Mutating a nanobody against a Bacteroides DUF3168 protein

The target is a DUF3168 domain-containing protein from Bacteroides: MGKKSALSIEDDIYNTLVDVLPGIIKGTLYKKGTRPLDSSSEDAVIAISGGDSEQIQTIRAHINIYVPDINNGTGNLVEDKTRLKELADHDETIVEALNDALFEEYSFRLYKLTDSFAEPDMKQHFVNVNLEIERITF

The starting binder is a nanobody: QVQLVESGGGLVQAGDSLRLSCAASGRTFSRHPVGWFRQAPGKERERVASISPSGSRTDYADSVKGRFTISRDNAKRTLYLQMNTLKPEDTAVYYCAAADFRRYAYWGQGTQVTVSS

In silico complex, binder last:
Amino acid sequence: MGKKSALSIEDDIYNTLVDVLPGIIKGTLYKKGTRPLDSSSEDAVIAISGGDSEQIQTIRAHINIYVPDINNGTGNLVEDKTRLKELADHDETIVEALNDALFEEYSFRLYKLTDSFAEPDMKQHFVNVNLEIERITF
Amino acid sequence: QVQLVESGGGLVQAGDSLRLSCAASGRTFSRHPVGWFRQAPGKERERVASISPSGSRTDYADSVKGRFTISRDNAKRTLYLQMNTLKPEDTAVYYCAAADFRRYAYWGQGTQVTVSS
């Protein structure tokens, strides 16, 4: 099996989730740095945020799911709380799909409370799903 | 969490088949990879087979490939091991176990399988 780079681990996660996320999100799944800057679609973005390269690789990653802000009836754009909650409630579904498809090479868990955050420059909010990952190399 | 109880062990002759069952309690059974392990007298416990949460992927020790089949029924919260073409070397206490992240954290008490020549 051997060690993998963050880029290869990202590919393994991406290749699993392209079959899962169309049933959850309305937009497109992207790897870090590949989402169009002008996208207003409900896209998901995978990013490896860190890790080590031991015989068991311990990796941190996240998935951000972007939701356009909505008009609140007064002309102001505000977060779409209903949609953000629906998406956040799928965090365990994502983890289960990863653990199932990448058995036994990988093990995944949520390590932070799934929450949402503003992306004000894009008039969007995003659900932030945080993953702790172990990958065996032997 | 998860409580596990094995059944189906017994005394059989070489060449016979035997089916082990593992009844699980706890509503999170379907979230866990699960497996069968065995320990012969004087030996360390070894993995026999493991199965992914949905049942879609399996892994077997080389010594049992082609003879043993692991399966799970998440609706019944049950894990199975079908053991065909049994050999005296398969004599052991068989344990079911469920994994939590990176380790098998939940274990049954075991069921004895004895294969006479």

The site is largely acidic. A target helix presents Glu96, Asp100 and Ala101, a loop carries Phe103 and Glu104, and strands contribute Ser107 to Arg109 and Glu132 to Glu134. The nanobody meets it with its three binding loops, CDR1 to CDR3, and its framework residue Arg47. Numbering is sequential along each chain and follows no antibody scheme.

Nothing here is measured: structures and outcomes alike are computed predictions. Each step mutates the running best, which at first is the starting nanobody.

1. In the binder's CDR1, Arg31 forms a salt bridge with target Glu96, while in CDR2, Ser56 hydrogen bonds to target Asp100. What does Arg31→His + Ser56→Asn do? The pair is predicted to destabilize the complex, and the nanobody can no longer be placed reliably. Histidine is shorter than arginine and mostly neutral, so a weakened charge pairing is plausible, but either mutation could be responsible.

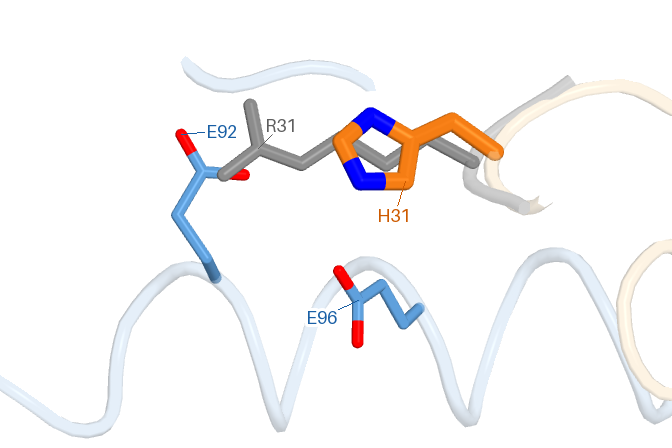
Arg31→His beside target Glu92 and Glu96, with the old side chain in gray, the new one in orange and target residues in blue. These views use one predicted model apiece and draw its polar contacts as dashes; the text follows the consensus of the predictions, so the two can differ.

2. What if Ser56→Ile alone replaces the binder hydroxyl that bonds to target Asp100? The prediction is a less stable complex, with no dependable geometry to inspect. An isoleucine side chain cannot donate a hydrogen bond, and its branched hydrocarbon probably makes a poor neighbor for a carboxylate.

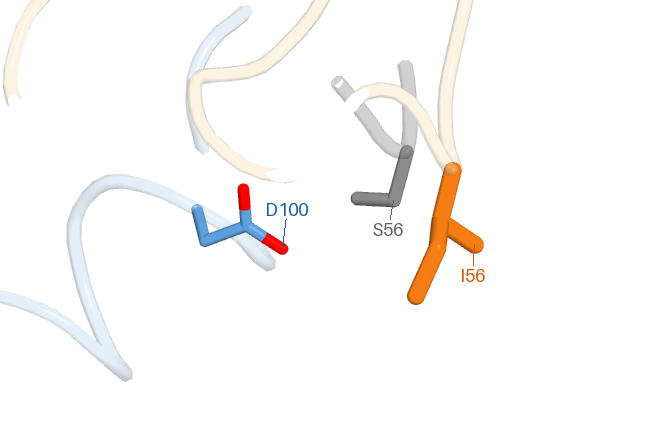
Ser56→Ile next to target Asp100.

3. Binder Ser52 hydrogen bonds to target Asp100 and rests against it and Phe103. In CDR3, binder Phe101 lies across the target's strands, its backbone bonded to Ser107. How does Ser52→Asn + Phe101→Tyr fare? It is predicted to destabilize the complex, leaving the new contacts uncertain. Both mutations add polar bulk, which one or both of these packed positions may lack room for.

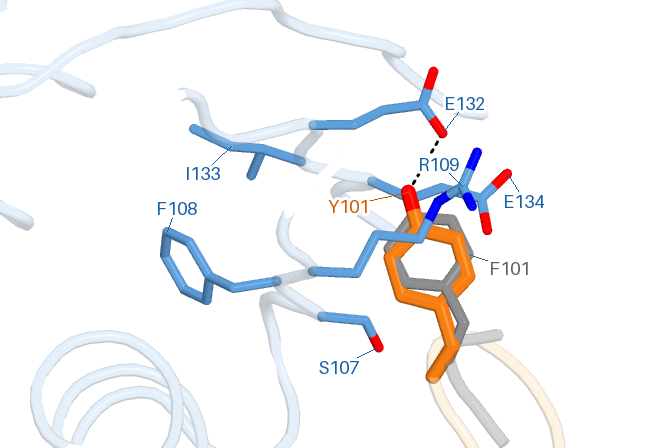
Phe101→Tyr among target Ser107, Phe108, Arg109, Glu132, Ile133 and Glu134.

4. Binder Arg57 hydrogen bonds to the backbone of target Ala101 and leans on that residue and Phe103, while binder Arg31 pairs with target Glu96. What follows from Arg31→Leu + Arg57→Val? Predicted stability falls, and no clear binding arrangement emerges. Neither new side chain can replace arginine's polar interactions, a likely cost that cannot be divided between the two positions.

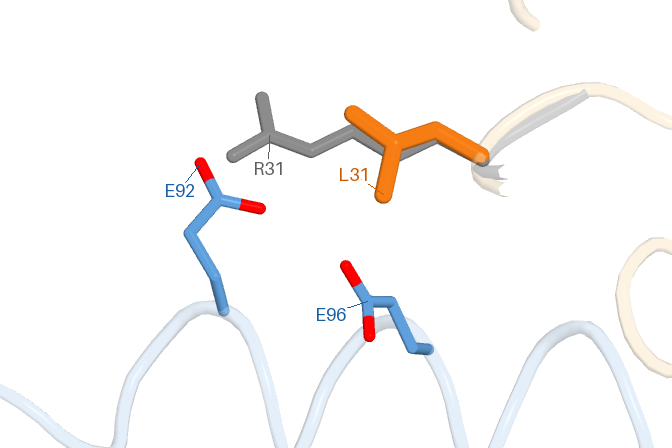
Arg31→Leu, laid onto the earlier design's pose, near target Glu92 and Glu96.

5. Binder Ser50 touches target Phe103 and hydrogen bonds to Glu104, close to where binder Arg57 meets target Ala101 and Phe103. What would you expect of Ser50→Tyr + Arg57→Met? This pair is predicted to destabilize the complex greatly, and its contacts cannot be read with confidence. Tyrosine may crowd the target loop, while methionine keeps a long side chain but gives up its hydrogen bond donors.

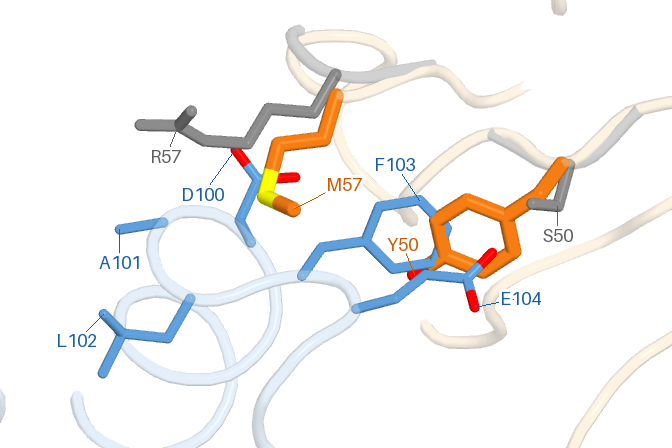
Ser50→Tyr + Arg57→Met, overlaid on the earlier pose, with target Asp100 through Glu104.

6. Return to binder Ser52, tucked against target Asp100 and Phe103. What does Ser52→Ile do on its own? It brings a large predicted destabilization, with no trustworthy placement of the nanobody. A hydrocarbon could suit the phenyl ring, but isoleucine is probably too bulky for this space, and it also removes the hydroxyl that bonds to Asp100.

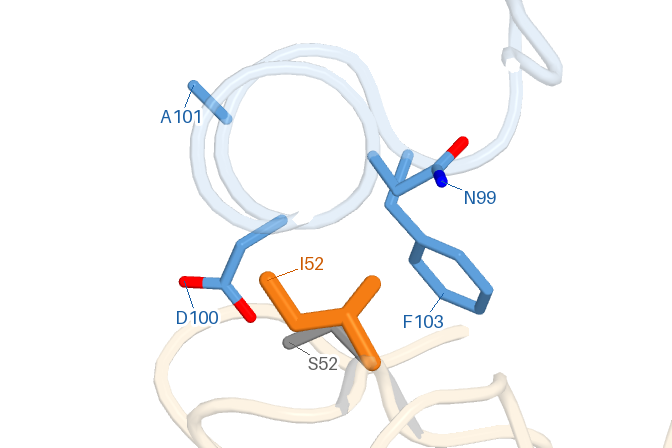
Ser52→Ile, superimposed on the earlier pose, with target Asn99, Asp100, Ala101 and Phe103.

7. Binder Gly55 only grazes target Asp100, whereas its neighbor Ser56 hydrogen bonds to it. How does the complex respond to Gly55→Asn + Ser56→Asp? It is predicted to be far less stable, and the binding mode is unresolved. The new aspartate would likely repel Asp100, and losing glycine may also strain the CDR2 turn.

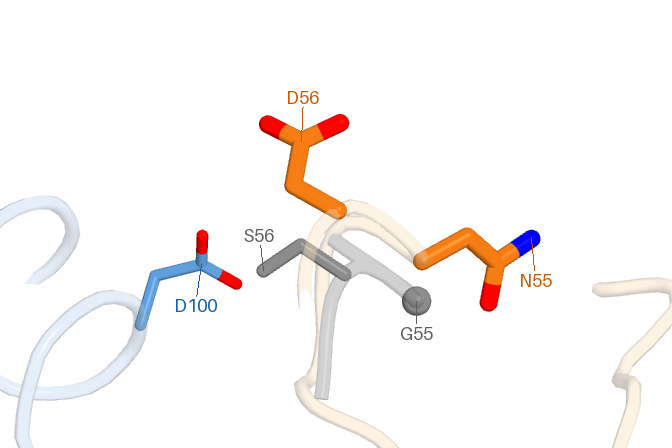
Gly55→Asn + Ser56→Asp beside target Asp100.

8. Binder Ile51 makes only glancing contact with target Phe103, while binder Phe101 covers the target's strands. Where does Ile51→Thr + Phe101→Leu lead? It leads to a predicted loss of stability, with no reliable contacts to explain it. Threonine might disturb the nanobody's own packing beneath CDR2, or leucine might cover the strands less well.

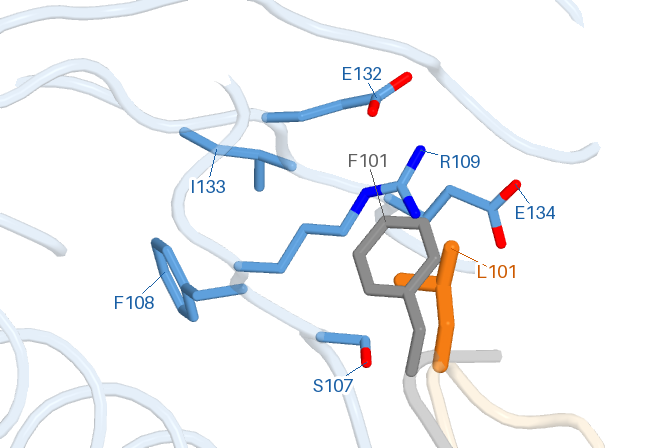
Phe101→Leu, laid onto the earlier pose, with target Ser107 to Arg109 and Glu132 to Glu134.

9. Binder Ser54 holds target Asp100 through backbone and side-chain hydrogen bonds, and binder Arg57 bonds to the backbone of target Ala101. What comes of Ser54→Trp + Arg57→Ile? The mutations are predicted to destabilize the complex severely, and the nanobody finds no convincing position. Two hydrophobic side chains, one very large, probably disrupt the polar contacts at the end of the target helix.

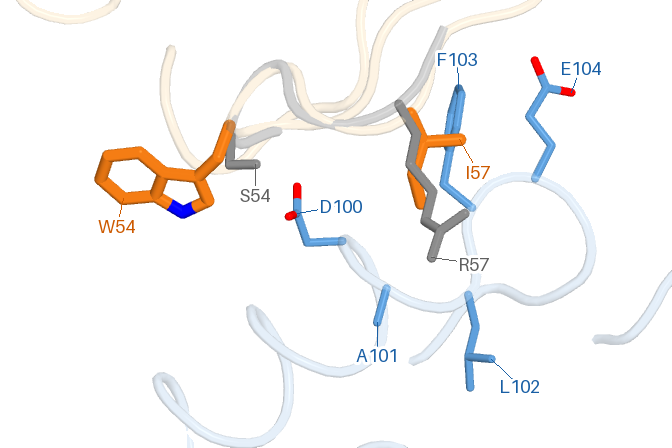
Ser54→Trp + Arg57→Ile, overlaid on the earlier pose, alongside target Asp100 through Glu104.

10. With binder Gly55 at the edge of target Asp100 and binder Arg57 against target Ala101 and Phe103, how about Gly55→Thr + Arg57→Tyr? The computed effect is destabilizing, and the structure is too uncertain to show whether the aromatic rings meet. Branched threonine may suit the turn poorly, and tyrosine may miss the hydrogen bond that arginine makes.

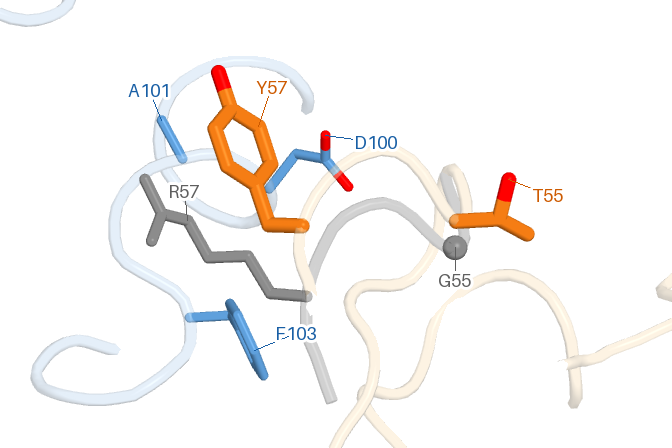
Gly55→Thr + Arg57→Tyr with target Asp100, Ala101 and Phe103.

11. Binder Ser52 bonds to target Asp100 and touches Phe103, and in CDR3, binder Arg102 forms a salt bridge with target Glu134. What happens with Ser52→Ala + Arg102→Ser? The pair is predicted to stabilize the complex and becomes the running best. Ala52 gives up Asp100 but stays against Phe103, while Ser102 touches Glu134 and hydrogen bonds to it. Set beside asparagine and isoleucine, alanine suggests that small size matters more than polarity at position 52, although the gain could come from either mutation.

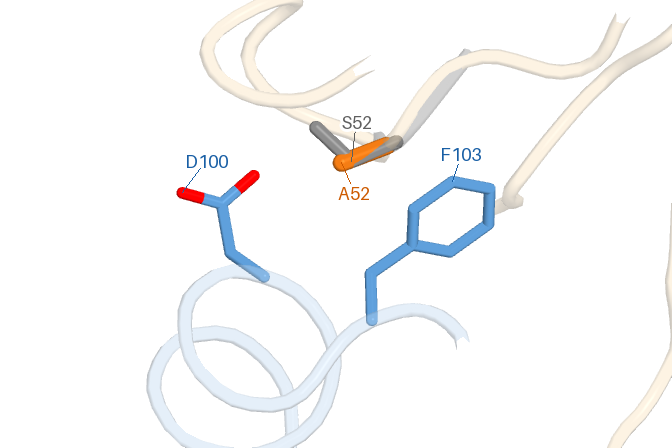
Ser52→Ala beside target Asp100 and Phe103.

12. In this running best, binder Ser50 hydrogen bonds to target Glu104, and binder Ser56 only brushes target Asp100. What does Ser50→Ile + Ser56→Leu change? Predicted stability is about the same, so the pair is not kept. The nanobody shifts: Ile50 lies against target Phe103 and Glu104, Leu56 has no lasting target contact, and binder Arg31 loses its salt bridge to target Glu96. New packing may roughly offset the lost polar interactions.

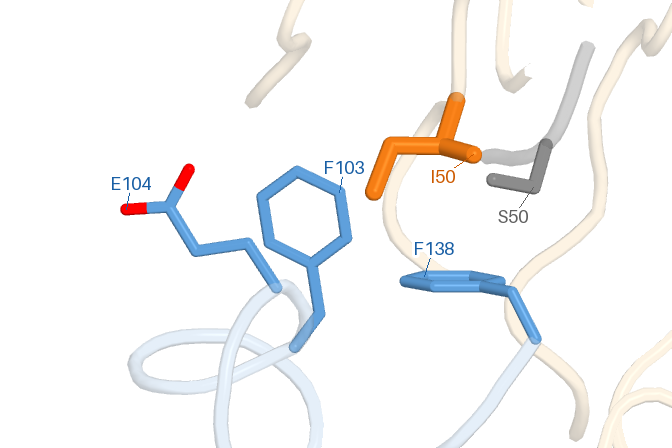
Ser50→Ile with target Phe103, Glu104 and Phe138.

13. Binder Arg31 still pairs with target Glu96 in the running best, and binder Phe101 spans the target's strands. How does Arg31→His + Phe101→Leu fare here? Predicted stability is essentially unchanged, and the running best stands. His31 touches target Glu92 and Glu96, hydrogen bonds to Glu96 and makes a backbone hydrogen bond with Asn99. Leu101 keeps the strand contacts except target Ile133. Binder His32, Pro33 and Pro53 gain contacts with target Arg109, Asn99 and Glu96, respectively, perhaps compensating for the lost salt bridge. Both mutations appear in destabilizing pairs at steps 1 and 8, so their partners or the surrounding sequence seem to matter.

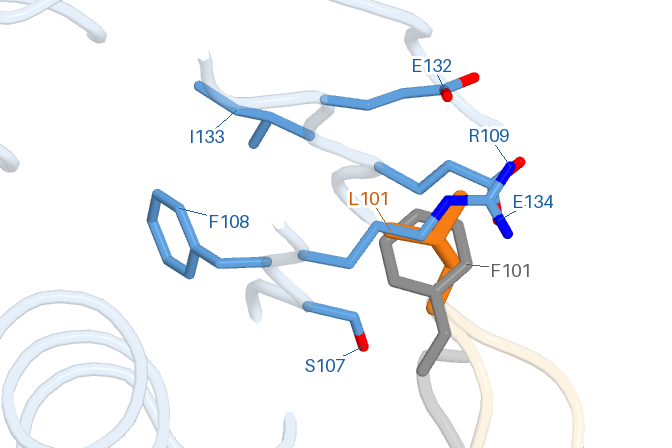
Phe101→Leu against target Ser107 to Arg109 and Glu132 to Glu134.

14. Binder Arg31 faces target Glu96, and binder Ser102 hydrogen bonds to target Glu134. What if Arg31→Asp + Ser102→Arg reverses one charge and restores another? The complex is predicted to be strongly destabilized, with no well-defined arrangement. Since the starting design accommodates Arg102, repulsion between Asp31 and Glu96 is the likelier cause, though this step does not isolate it.

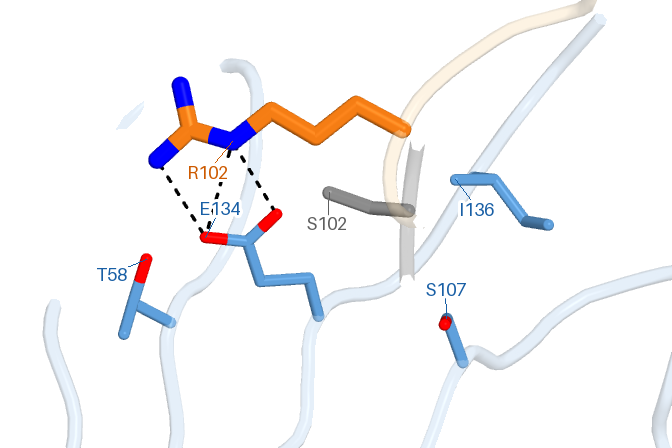
Ser102→Arg near target Thr58, Ser107, Glu134 and Ile136.

15. Binder Ser54 makes backbone and side-chain hydrogen bonds with target Asp100. What is the effect of Ser54→Asn? This single mutation is predicted to stabilize the complex and is carried forward. Asn54 keeps both kinds of hydrogen bond and also nestles against Asp100. Its amide probably fills a little more space while still offering the carboxylate a donor.

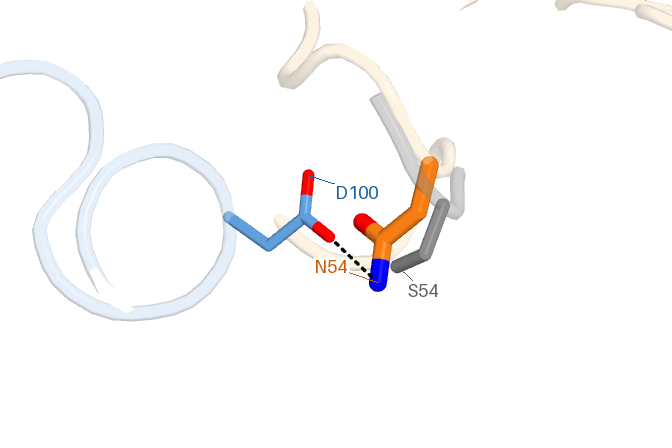
Ser54→Asn next to target Asp100.

16. Binder Arg57 contacts target Ala101 and Phe103, while binder Asp59 sits near the similarly charged target Glu104. What do you expect from Arg57→Lys + Asp59→Pro? The prediction is a more stable complex, and both mutations join the running best. Lys57 retains the bond to the Ala101 backbone and the contact with Phe103, and Pro59 settles against Phe103 and Glu104. Trading charge repulsion for packing is a plausible reason, but neither mutation is tested alone.

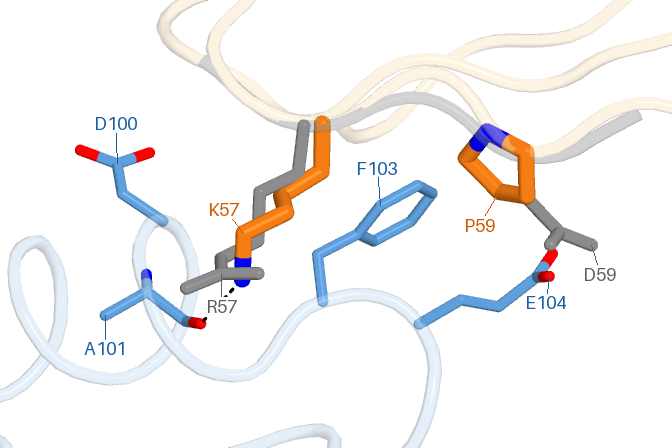
Arg57→Lys + Asp59→Pro with target Asp100, Ala101, Phe103 and Glu104.

The best design overall is this nanobody: QVQLVESGGGLVQAGDSLRLSCAASGRTFSRHPVGWFRQAPGKERERVASIAPNGSKTPYADSVKGRFTISRDNAKRTLYLQMNTLKPEDTAVYYCAAADFSRYAYWGQGTQVTVSS

It carries Ser52→Ala + Ser54→Asn + Arg57→Lys + Asp59→Pro + Arg102→Ser. Together these are predicted to stabilize the complex greatly relative to the start, with moderate confidence in the modelled interface.

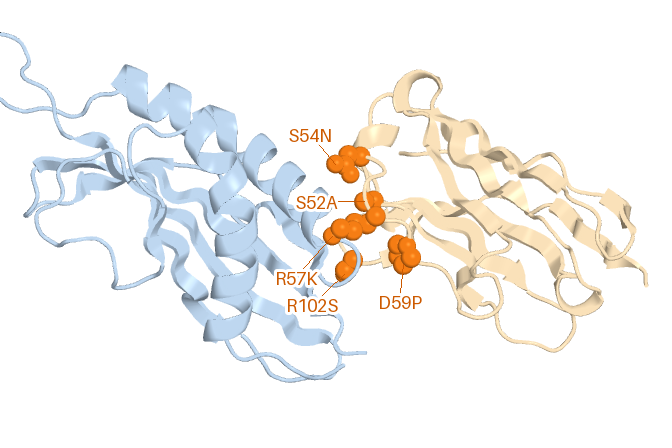
The whole final complex, with the target in pale blue, the binder in pale orange and side chains that differ from the start as orange spheres.

So what does this target want from a binder? Around target Phe103, the predictions favor compact side chains, here binder Pro33, Ser50, Ala52 and Pro59, along with a long hydrogen bond donor at position 57 that reaches the backbone of target Ala101. At target Asp100 they favor modest, neutral donors: binder Asn54, and Ser56, which now bonds to that residue's backbone. The strands suit a hydrophobic residue at binder position 101, with phenylalanine retained and leucine tolerated in one setting.

The target's glutamates take positive or polar partners. Glu96 pairs with binder Arg31, Glu104 with binder Arg47 and Ser50, and Glu134 with binder Ser102 and Arg103. The predictions argue against bulk at binder position 52 and isoleucine at 56. Less firmly, because the evidence comes from paired mutations, they also disfavor replacing binder Gly55, putting tryptophan at 54, losing the positive side chain at 57, and pointing acidic residues at this acidic surface.